# Editing a minibinder against a DUF3168 domain-containing protein

The target is a DUF3168 domain-containing protein from Alphaproteobacteria.

Target sequence: MSATVETGVWQALRARVATLPGFTINWPMEPFTPPSAGGKLLPFVECRHMPNRVNRVFIGSDAPQERPGILQITLCWPASEIGTGSGKTHPDVLIQRAGEIAAHFPTDHRMTFQGVSVRVERAPDVAQPYRDDAYWRAPVSVRYRCYA

Starting binder: HPSEEQRIQRAYAAAFLAYFRDRDDPAARRRLRRAARRYRRLLRRLGLDEGNPDARALFERYPEVFPDDQ

Folding the sequences together gives this model.
């Protein structure tokens, strides 16, 4: 049974996220245990897919539809490791690493699955990190479009 | 047999998809501009271009490809 457009969009995006270097990924709808070593929490990224409303952009009934959305990748960094003191990770490193995640999804980057082609619409937005429980979180929002 | 109107609409959609897949291909851009001119003429004949937001959506999304209605 062939994949629907919705599956193709998600699978194209997922495949690109899977190539992010150096992070454990918290995938949607999958069990996740935050990474740790020797009792110490480690950084990870969290992935969330937010398809937007489908838009009609052609007058033909069988024409492709415009399918925009957001792929949100949130860098999660243990708060105990962030600081300006000796042995701490400077807060600017968190912003730097979030920017590197954003750079993995450059404008017009194409992601394809079974003929469904998804393209990054603009440079991703990197939000200011915020504290949530044990982690600082830095969201990276990737706006994409697909015609299918 | 598809009508002339169906052929023009399908040619426009196909040219747009080719452009969307490879925005750096100048041949794809030229083919899309040509198909869009024919499509705009069709919309005018049908009385659709001013009152149909679906028909005009891509002109607004990609103004660099579709010069305005000068």
């Amino acid at each position: 049974m062939s994949a629907t457009v919705e599956t193709g969009v998600w699978q194209a995006l997922r495949a690109r996220v899977a190539t992010l270097p150096g992070f454990t990924i918290n995938w949607p709808m999958e069990p996740f245990t935050p990474p740790s070593a020797g009792g110490k929490l480690l950084p990870f990224v969290e992935c969330r897919h937010m398809p937007n409303r489908v838009n009609r952009v052609f007058i033909g009934s069988d024409a492709p539809q415009e399918r925009p959305g957001i792929l949100q990748i949130t860098l999660c960094w243990p708060a105990s490791e962030i600081g300006t003191g000796s042995g701490k990770t400077h807060p600017d490193v968190l912003i730097q690493r979030a920017g590197e995640i954003a750079a993995h999804f450059p404008t017009d980057h194409r992601m394809t699955f079974q003929g469904v082609s998804v393209r990054v619409e603009r440079a991703p937005d990197v939000a200011q990190p915020y504290r949530d429980d044990a982690y600082w979180r830095a969201p990276v929002s990737v706006r994409y479009r697909c015609y299918a | 047999h598809p009508s002339e109107e169906q052929r023009i609409q399908r040619a426009y959609a196909a040219a747009f998809l080719a452009y969307f897949r490879d925005r750096d291909d100048p041949a794809a851009r030229r083919r899309l501009r040509r198909a869009a001119r024919r499509y705009r003429r069709l919309l005018r004949r049908l009385g659709l271009d001013e009152g149909n937001p679906d028909a005009r959506a891509l002109f607004e999304r990609y103004p660099e490809v579709f010069p305005d209605d000068q």

All structures and binding changes described here were predicted by computer, and none was measured.

## 1. Y12H+R23P+F66Y

Y12H+R23P+F66Y greatly stabilized the predicted complex relative to the starting binder. The binder's loop residue Arg23 had formed a salt bridge with target Asp108 but lay close to the like-charged Arg119. Pro23 only grazed target Arg110 and Arg119, perhaps relieving repulsion. In helix 1, His12 kept tyrosine's contact with target Phe58, while Ala13 and Phe20 gained contacts with target Pro64 and Cys146, respectively. Binder loop position 66 had no lasting contact either way. No single edit could be credited, and all three were carried into the parent, the best design so far.

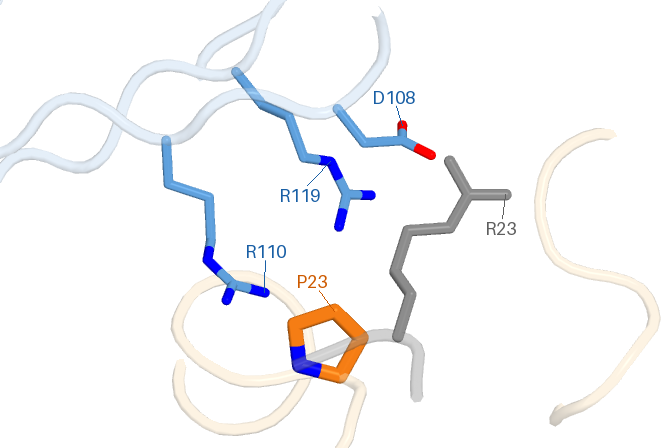
R23P near target Asp108, Arg110 and Arg119, with the old side chain gray, the new one orange and target residues blue. These views use one predicted model apiece and draw its polar contacts as dashes; the text follows the consensus of the predictions, so the two can differ.

## 2. F20V

Predicted binding was essentially unaffected by F20V, so the parent stayed. Phe20, in binder helix 1, had rested against target Arg119, Cys146 and Tyr147, whereas the smaller valine hardly reached the surface. The hydrogen bond from binder Tyr62 to target Tyr147 also disappeared. New bonds from binder Arg21 and Asn52 to the target backbone may have compensated.

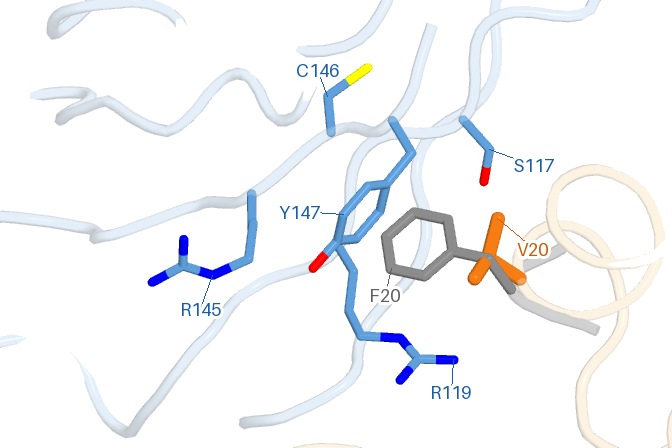
F20V beside target Arg119, Cys146 and Tyr147.

## 3. Q9E+R21A+D54H

Carrying Q9E+R21A+D54H, the binder formed a predicted interaction that about matched the parent's. In helix 1, Glu9 settled against target Ile59, and Ala21 made a backbone hydrogen bond to target Arg110. His54, in helix 3, bonded to the backbone of target Arg56 and touched Val57. However, binder Tyr39 lost its bond to the target's Ile59 backbone. Gains and losses may have cancelled, and the edits were dropped.

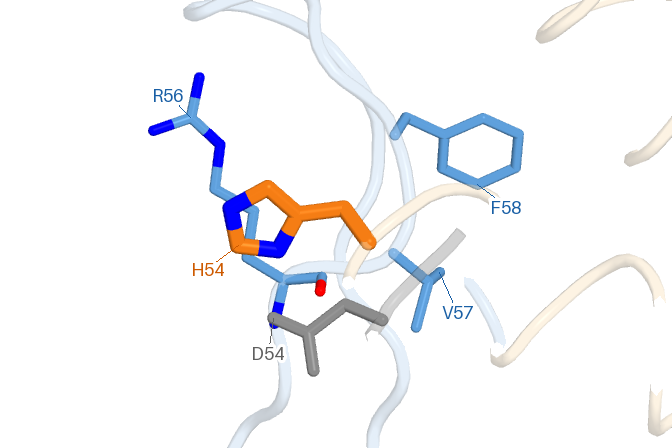
D54H beside target Arg56, Val57 and Phe58.

## 4. R21K

According to the prediction, R21K made the binder no better or worse at holding the target, and it was not kept. Both side chains are long and positive, and from helix 1 both merely brushed target Arg110, Gly115 and Ser117.

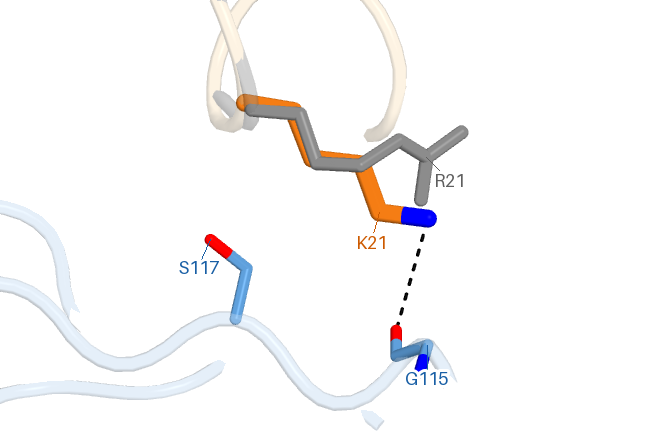
R21K near target Gly115 and Ser117.

## 5. F16R+R21Y+R61N

The F16R+R21Y+R61N mutant showed far poorer predicted binding and was discarded. It could not be placed reliably on the target, so only the old contacts offered clues. Phe16, in binder helix 1, had lain against target Phe58 and Tyr147, and Arg61, in helix 3, had formed a salt bridge with target Glu66. Putting a charge among aromatic rings and removing that bridge were both plausible costs, though neither was separated from R21Y.

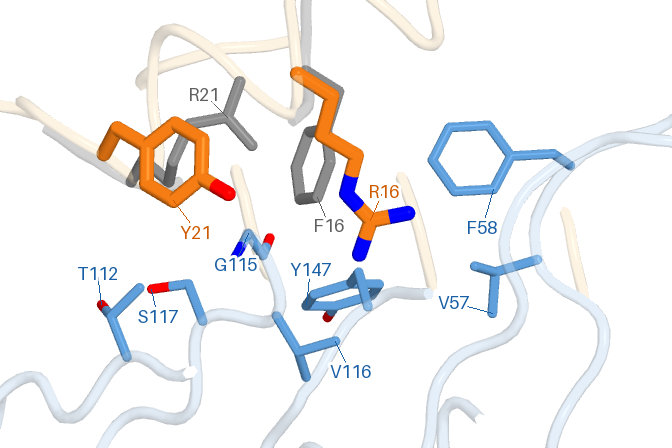
F16R and R21Y, laid onto the parent's pose, near target Phe58, Ser117 and Tyr147.

## 6. L17R

Of the parent and the L17R mutant, the better predicted binder was the parent, which was retained. Leu17, in binder helix 1, had contacted target Pro64 and Tyr147. Arginine kept only Pro64, and a new backbone hydrogen bond from binder Phe20 to target Arg119 did not make up the difference. This largely nonpolar patch probably suited a compact hydrophobic side chain better than a charged one.

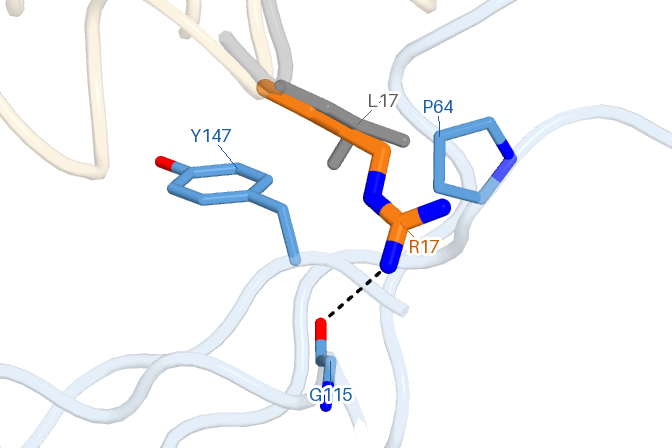
L17R beside target Pro64 and Tyr147.

## 7. R10Y+L17K+F20L

R10Y+L17K+F20L severely destabilized the predicted complex and was set aside. No trustworthy binding arrangement emerged. These helix 1 edits removed the binder's Arg10 salt bridge to target Asp62, put a charge at position 17 again, and replaced the ring beside target Cys146 and Tyr147. The result agreed with L17R, but the blame could not be divided.

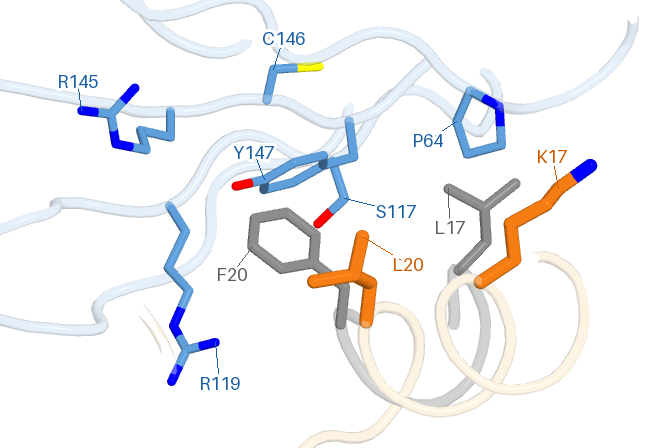
F20L and L17K near target Pro64, Arg119, Cys146 and Tyr147.

## 8. Q9E

Tried alone, Q9E left modelled binding about where it was, and the parent stood. Gln9, in binder helix 1, had skimmed target Ile59 and Gly60. Glutamate made firmer contact with Ile59, but its charge found no partner, which may explain the lack of benefit.

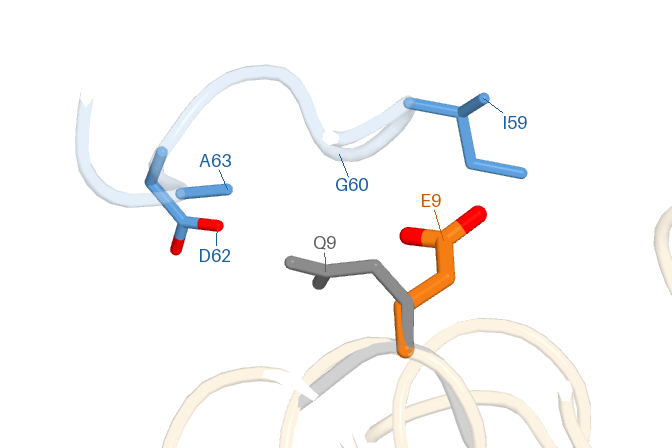
Q9E near target Ile59, Gly60 and Asp62.

## 9. P2L+H12Y+D54H

With P2L+H12Y+D54H, the predicted interaction was weaker than the parent's, and the mutant was dropped. Binder position 2, in the opening loop, made no lasting contact, and the restored Tyr12 touched target Phe58 as histidine had. His54 again bonded to the target's Arg56 backbone. Meanwhile, in helix 2, Tyr39 lost its hydrogen bond to target Ile59 and Leu43 lost contact with it. A looser hold on Ile59 may have mattered, although mutant 3 had lost the same bond without a net penalty.

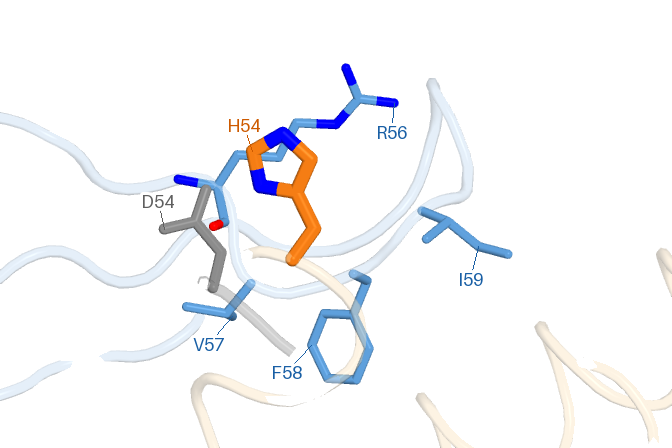
D54H beside target Arg56, Val57 and Ile59.

## 10. R21H

R21H was predicted to hold the target about as well as the parent and was not adopted. Where the binder's arginine had made only glancing contact, His21 formed a hydrogen bond to target Ser117 and a backbone bond to Arg110. Such bonds may add little when they replace equally good bonds to water.

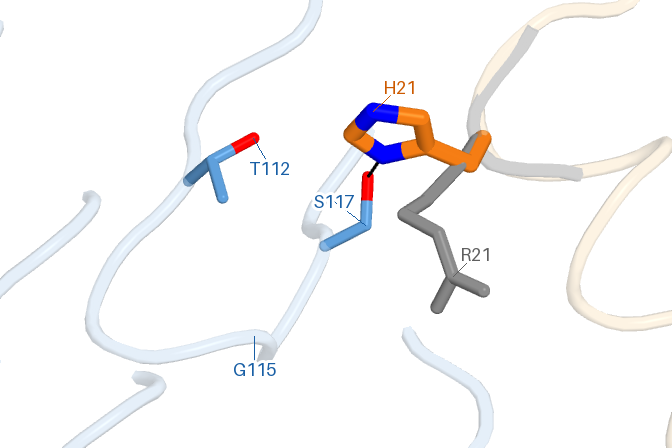
R21H near target Thr112, Gly115 and Ser117.

## 11. D24G+Y39F+R61Q

The D24G+Y39F+R61Q mutant bound far more poorly in the prediction and was rejected. Binder Phe39 still touched target Ile59 but lacked the hydroxyl that had bonded to its backbone, and binder Leu43 lost contact too. Gln61 stayed against target Arg145 but gave up the salt bridge to Glu66. Loop residue Gly24 lost only a faint contact with target Arg110. The missing polar links were the likeliest causes, though neither was isolated.

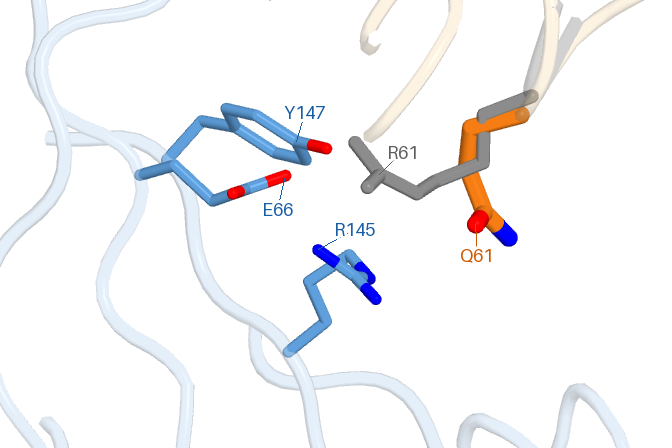
R61Q beside target Glu66, Arg145 and Tyr147.

## 12. L58F

Between the parent and the L58F mutant, the mutant was by far the better predicted binder, and it became the new parent. In helix 3, the binder's Phe58 met the same partners as leucine had: target Val57, Phe58 and Tyr147. Its larger, flat ring probably filled this hydrophobic, aromatic patch more snugly. Elsewhere, binder Gln9 gained a hydrogen bond to target Asp62, and binder Asp54 gained a salt bridge to target Arg53 and contact with Asn55. Binder Ala13 lost its contact with target Phe58.

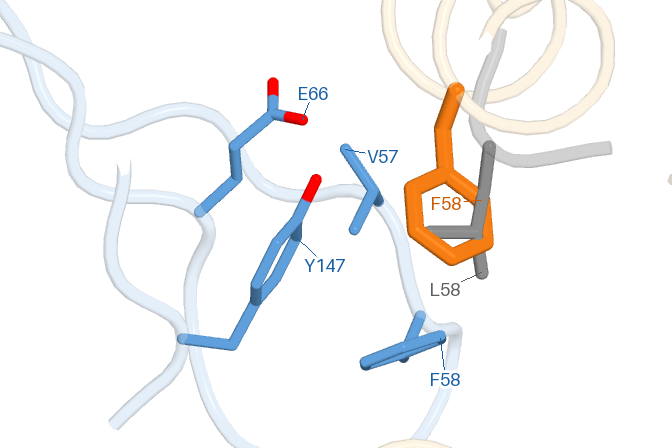
L58F among target Val57, Phe58 and Tyr147.

## 13. R21W+F58L+Y62G

R21W+F58L+Y62G left the predicted complex much less stable and was discarded. Binder Trp21 added contacts with target Thr112 and Ser117, but the binder shifted position. Leu58 now only grazed target Arg56, and Gly62, in the loop after helix 3, lost tyrosine's hydrogen bond and contact with target Tyr147. The binder's Asp54 salt bridge also broke. Undoing L58F probably contributed, and removing a second ring may have compounded the loss.

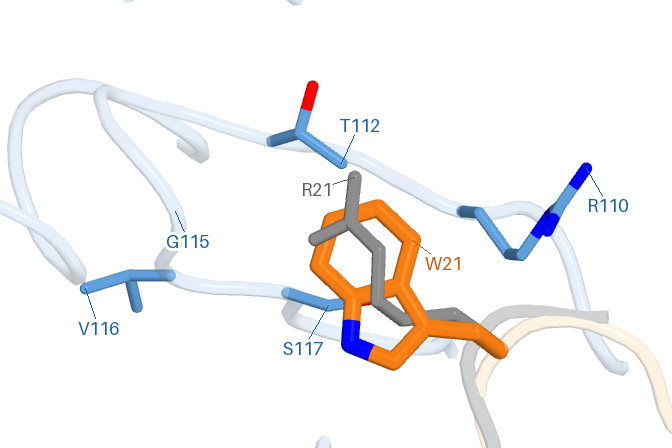
R21W near target Arg110, Thr112 and Ser117.

## 14. L46Y

L46Y had no appreciable effect on predicted binding, so the parent was kept. Leu46, in binder helix 2, had only just reached target Ile59, and tyrosine made no persistent contact. There was apparently little to lose at this edge of the interface.

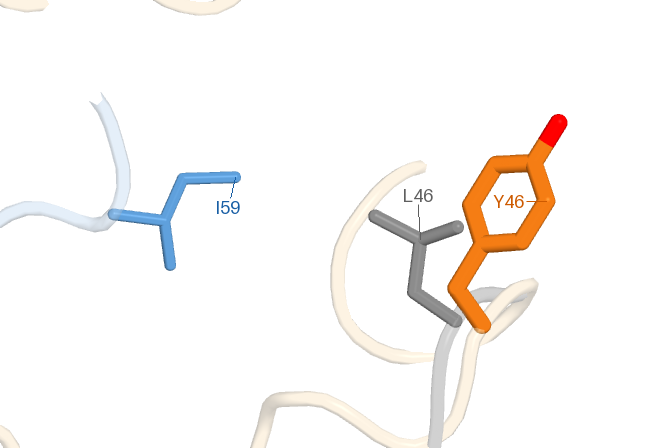
L46Y near target Ile59.

## 15. L17R+F20N+R21A

Bearing L17R+F20N+R21A, the binder made a weaker predicted interaction than the parent, and the edits were dropped. Arg17 bonded to the backbone of target Asp62 but again lost Tyr147. Asn20 kept target Tyr147 while losing Arg119 and Cys146, and Ala21 lost the backbone bond to target Arg110. Binder Tyr62 also lost its hydrogen bond. Since L17R alone had hurt the earlier parent, it could account for much of this decline.

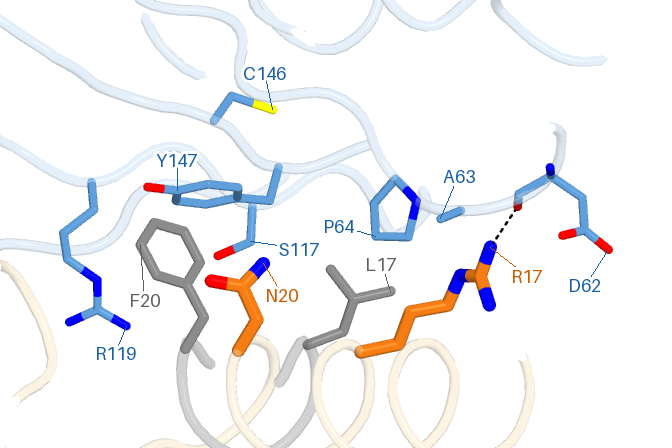
F20N and L17R near target Asp62, Pro64, Arg119 and Tyr147.

## 16. Y39V

By the prediction, Y39V made the binder far worse at holding the target, and it was rejected. From helix 2, Tyr39 had both leaned on target Ile59 and hydrogen-bonded to its backbone. The short valine did neither. This single edit showed that the position mattered, probably because tyrosine combined reach, a nonpolar ring and a hydroxyl suited to the exposed backbone of a loop.

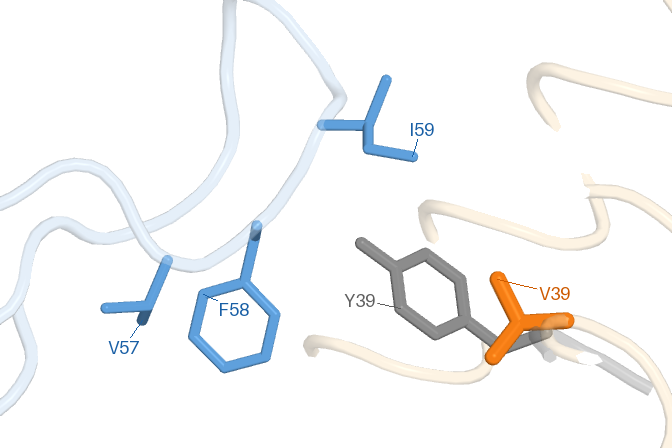
Y39V near target Val57, Phe58 and Ile59.

## 17. Q9N+F58W+R61Q

The Q9N+F58W+R61Q mutant showed much poorer computed binding and was not kept. Binder Asn9 touched target Ile59 but lost the bond to Asp62. Trp58 retained target Val57 and Phe58 but lost Tyr147, perhaps being too bulky to sit as phenylalanine had. Gln61 traded the salt bridge with target Glu66 for a hydrogen bond to Arg145, and the binder's Asp54 salt bridge vanished. Every mutant lacking Arg61 had fared badly, but always with other edits present.

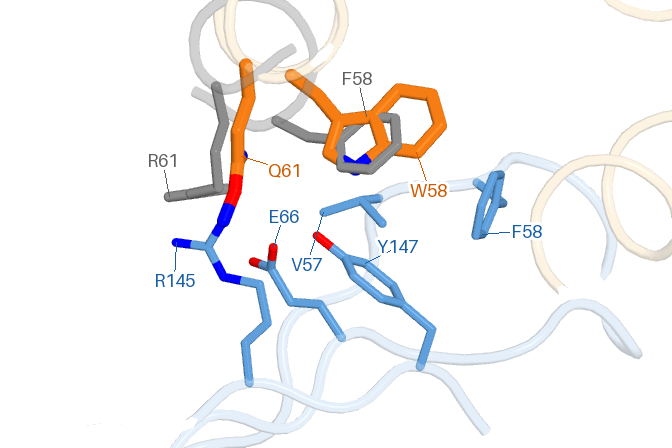
F58W and R61Q among target Val57, Phe58, Glu66, Arg145 and Tyr147.

## 18. E5A

Neither the parent nor the E5A mutant was clearly the better predicted binder, so the parent remained. Position 5, early in binder helix 1, had no lasting target contact as either glutamate or alanine, which fitted the outcome.

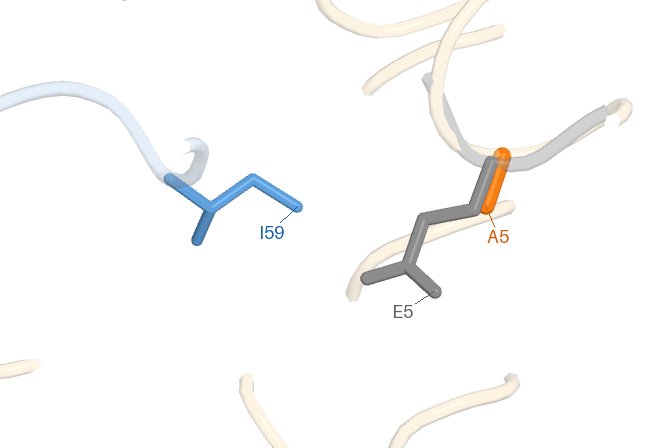
E5A shown with target Ile59.

## The final design and what the predictions favored

The best design was mutant 12, carrying Y12H+R23P+L58F+F66Y. It was predicted to bind far better than the starting binder, with a confidently modelled interface.

Final binder: HPSEEQRIQRAHAAAFLAYFRDPDDPAARRRLRRAARRYRRLLRRLGLDEGNPDARAFFERYPEVYPDDQ

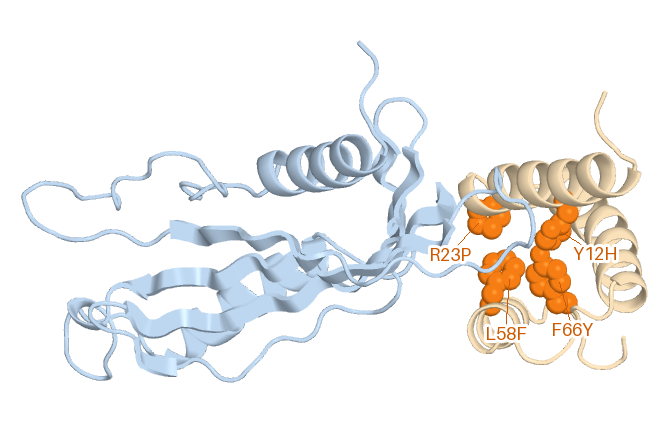
The final complex, with the target pale blue, the binder pale orange and side chains that differ from the start as orange spheres.

The predictions favored a hydrophobic core covering target Val57, Phe58, Pro64 and Tyr147. Single edits gave the firmest evidence: phenylalanine beat leucine at binder position 58, and leucine beat arginine at position 17. On helix 2, tyrosine at position 39 held target Ile59 as valine could not. Binder Phe16 and Tyr62 also lined the core, though they were changed only alongside other residues.

Around that core, the favored design paired binder Arg61 with target Glu66, Arg10 and Gln9 with target Asp62, and Asp54 with target Arg53. Among these, Arg61 had the most consistent support, although it was never tested alone. Binder positions 5, 9, 21 and 46 tolerated the single edits tried, as did position 20 with valine, and extra hydrogen bonds at position 21 brought no predicted gain.

The predictions argued against a positive charge at binder position 17 and a short side chain at 39. More tentatively, they suggested avoiding charge at 16, tryptophan at 58, the loss of Arg61 or Tyr62, and an arginine crowding target Arg119.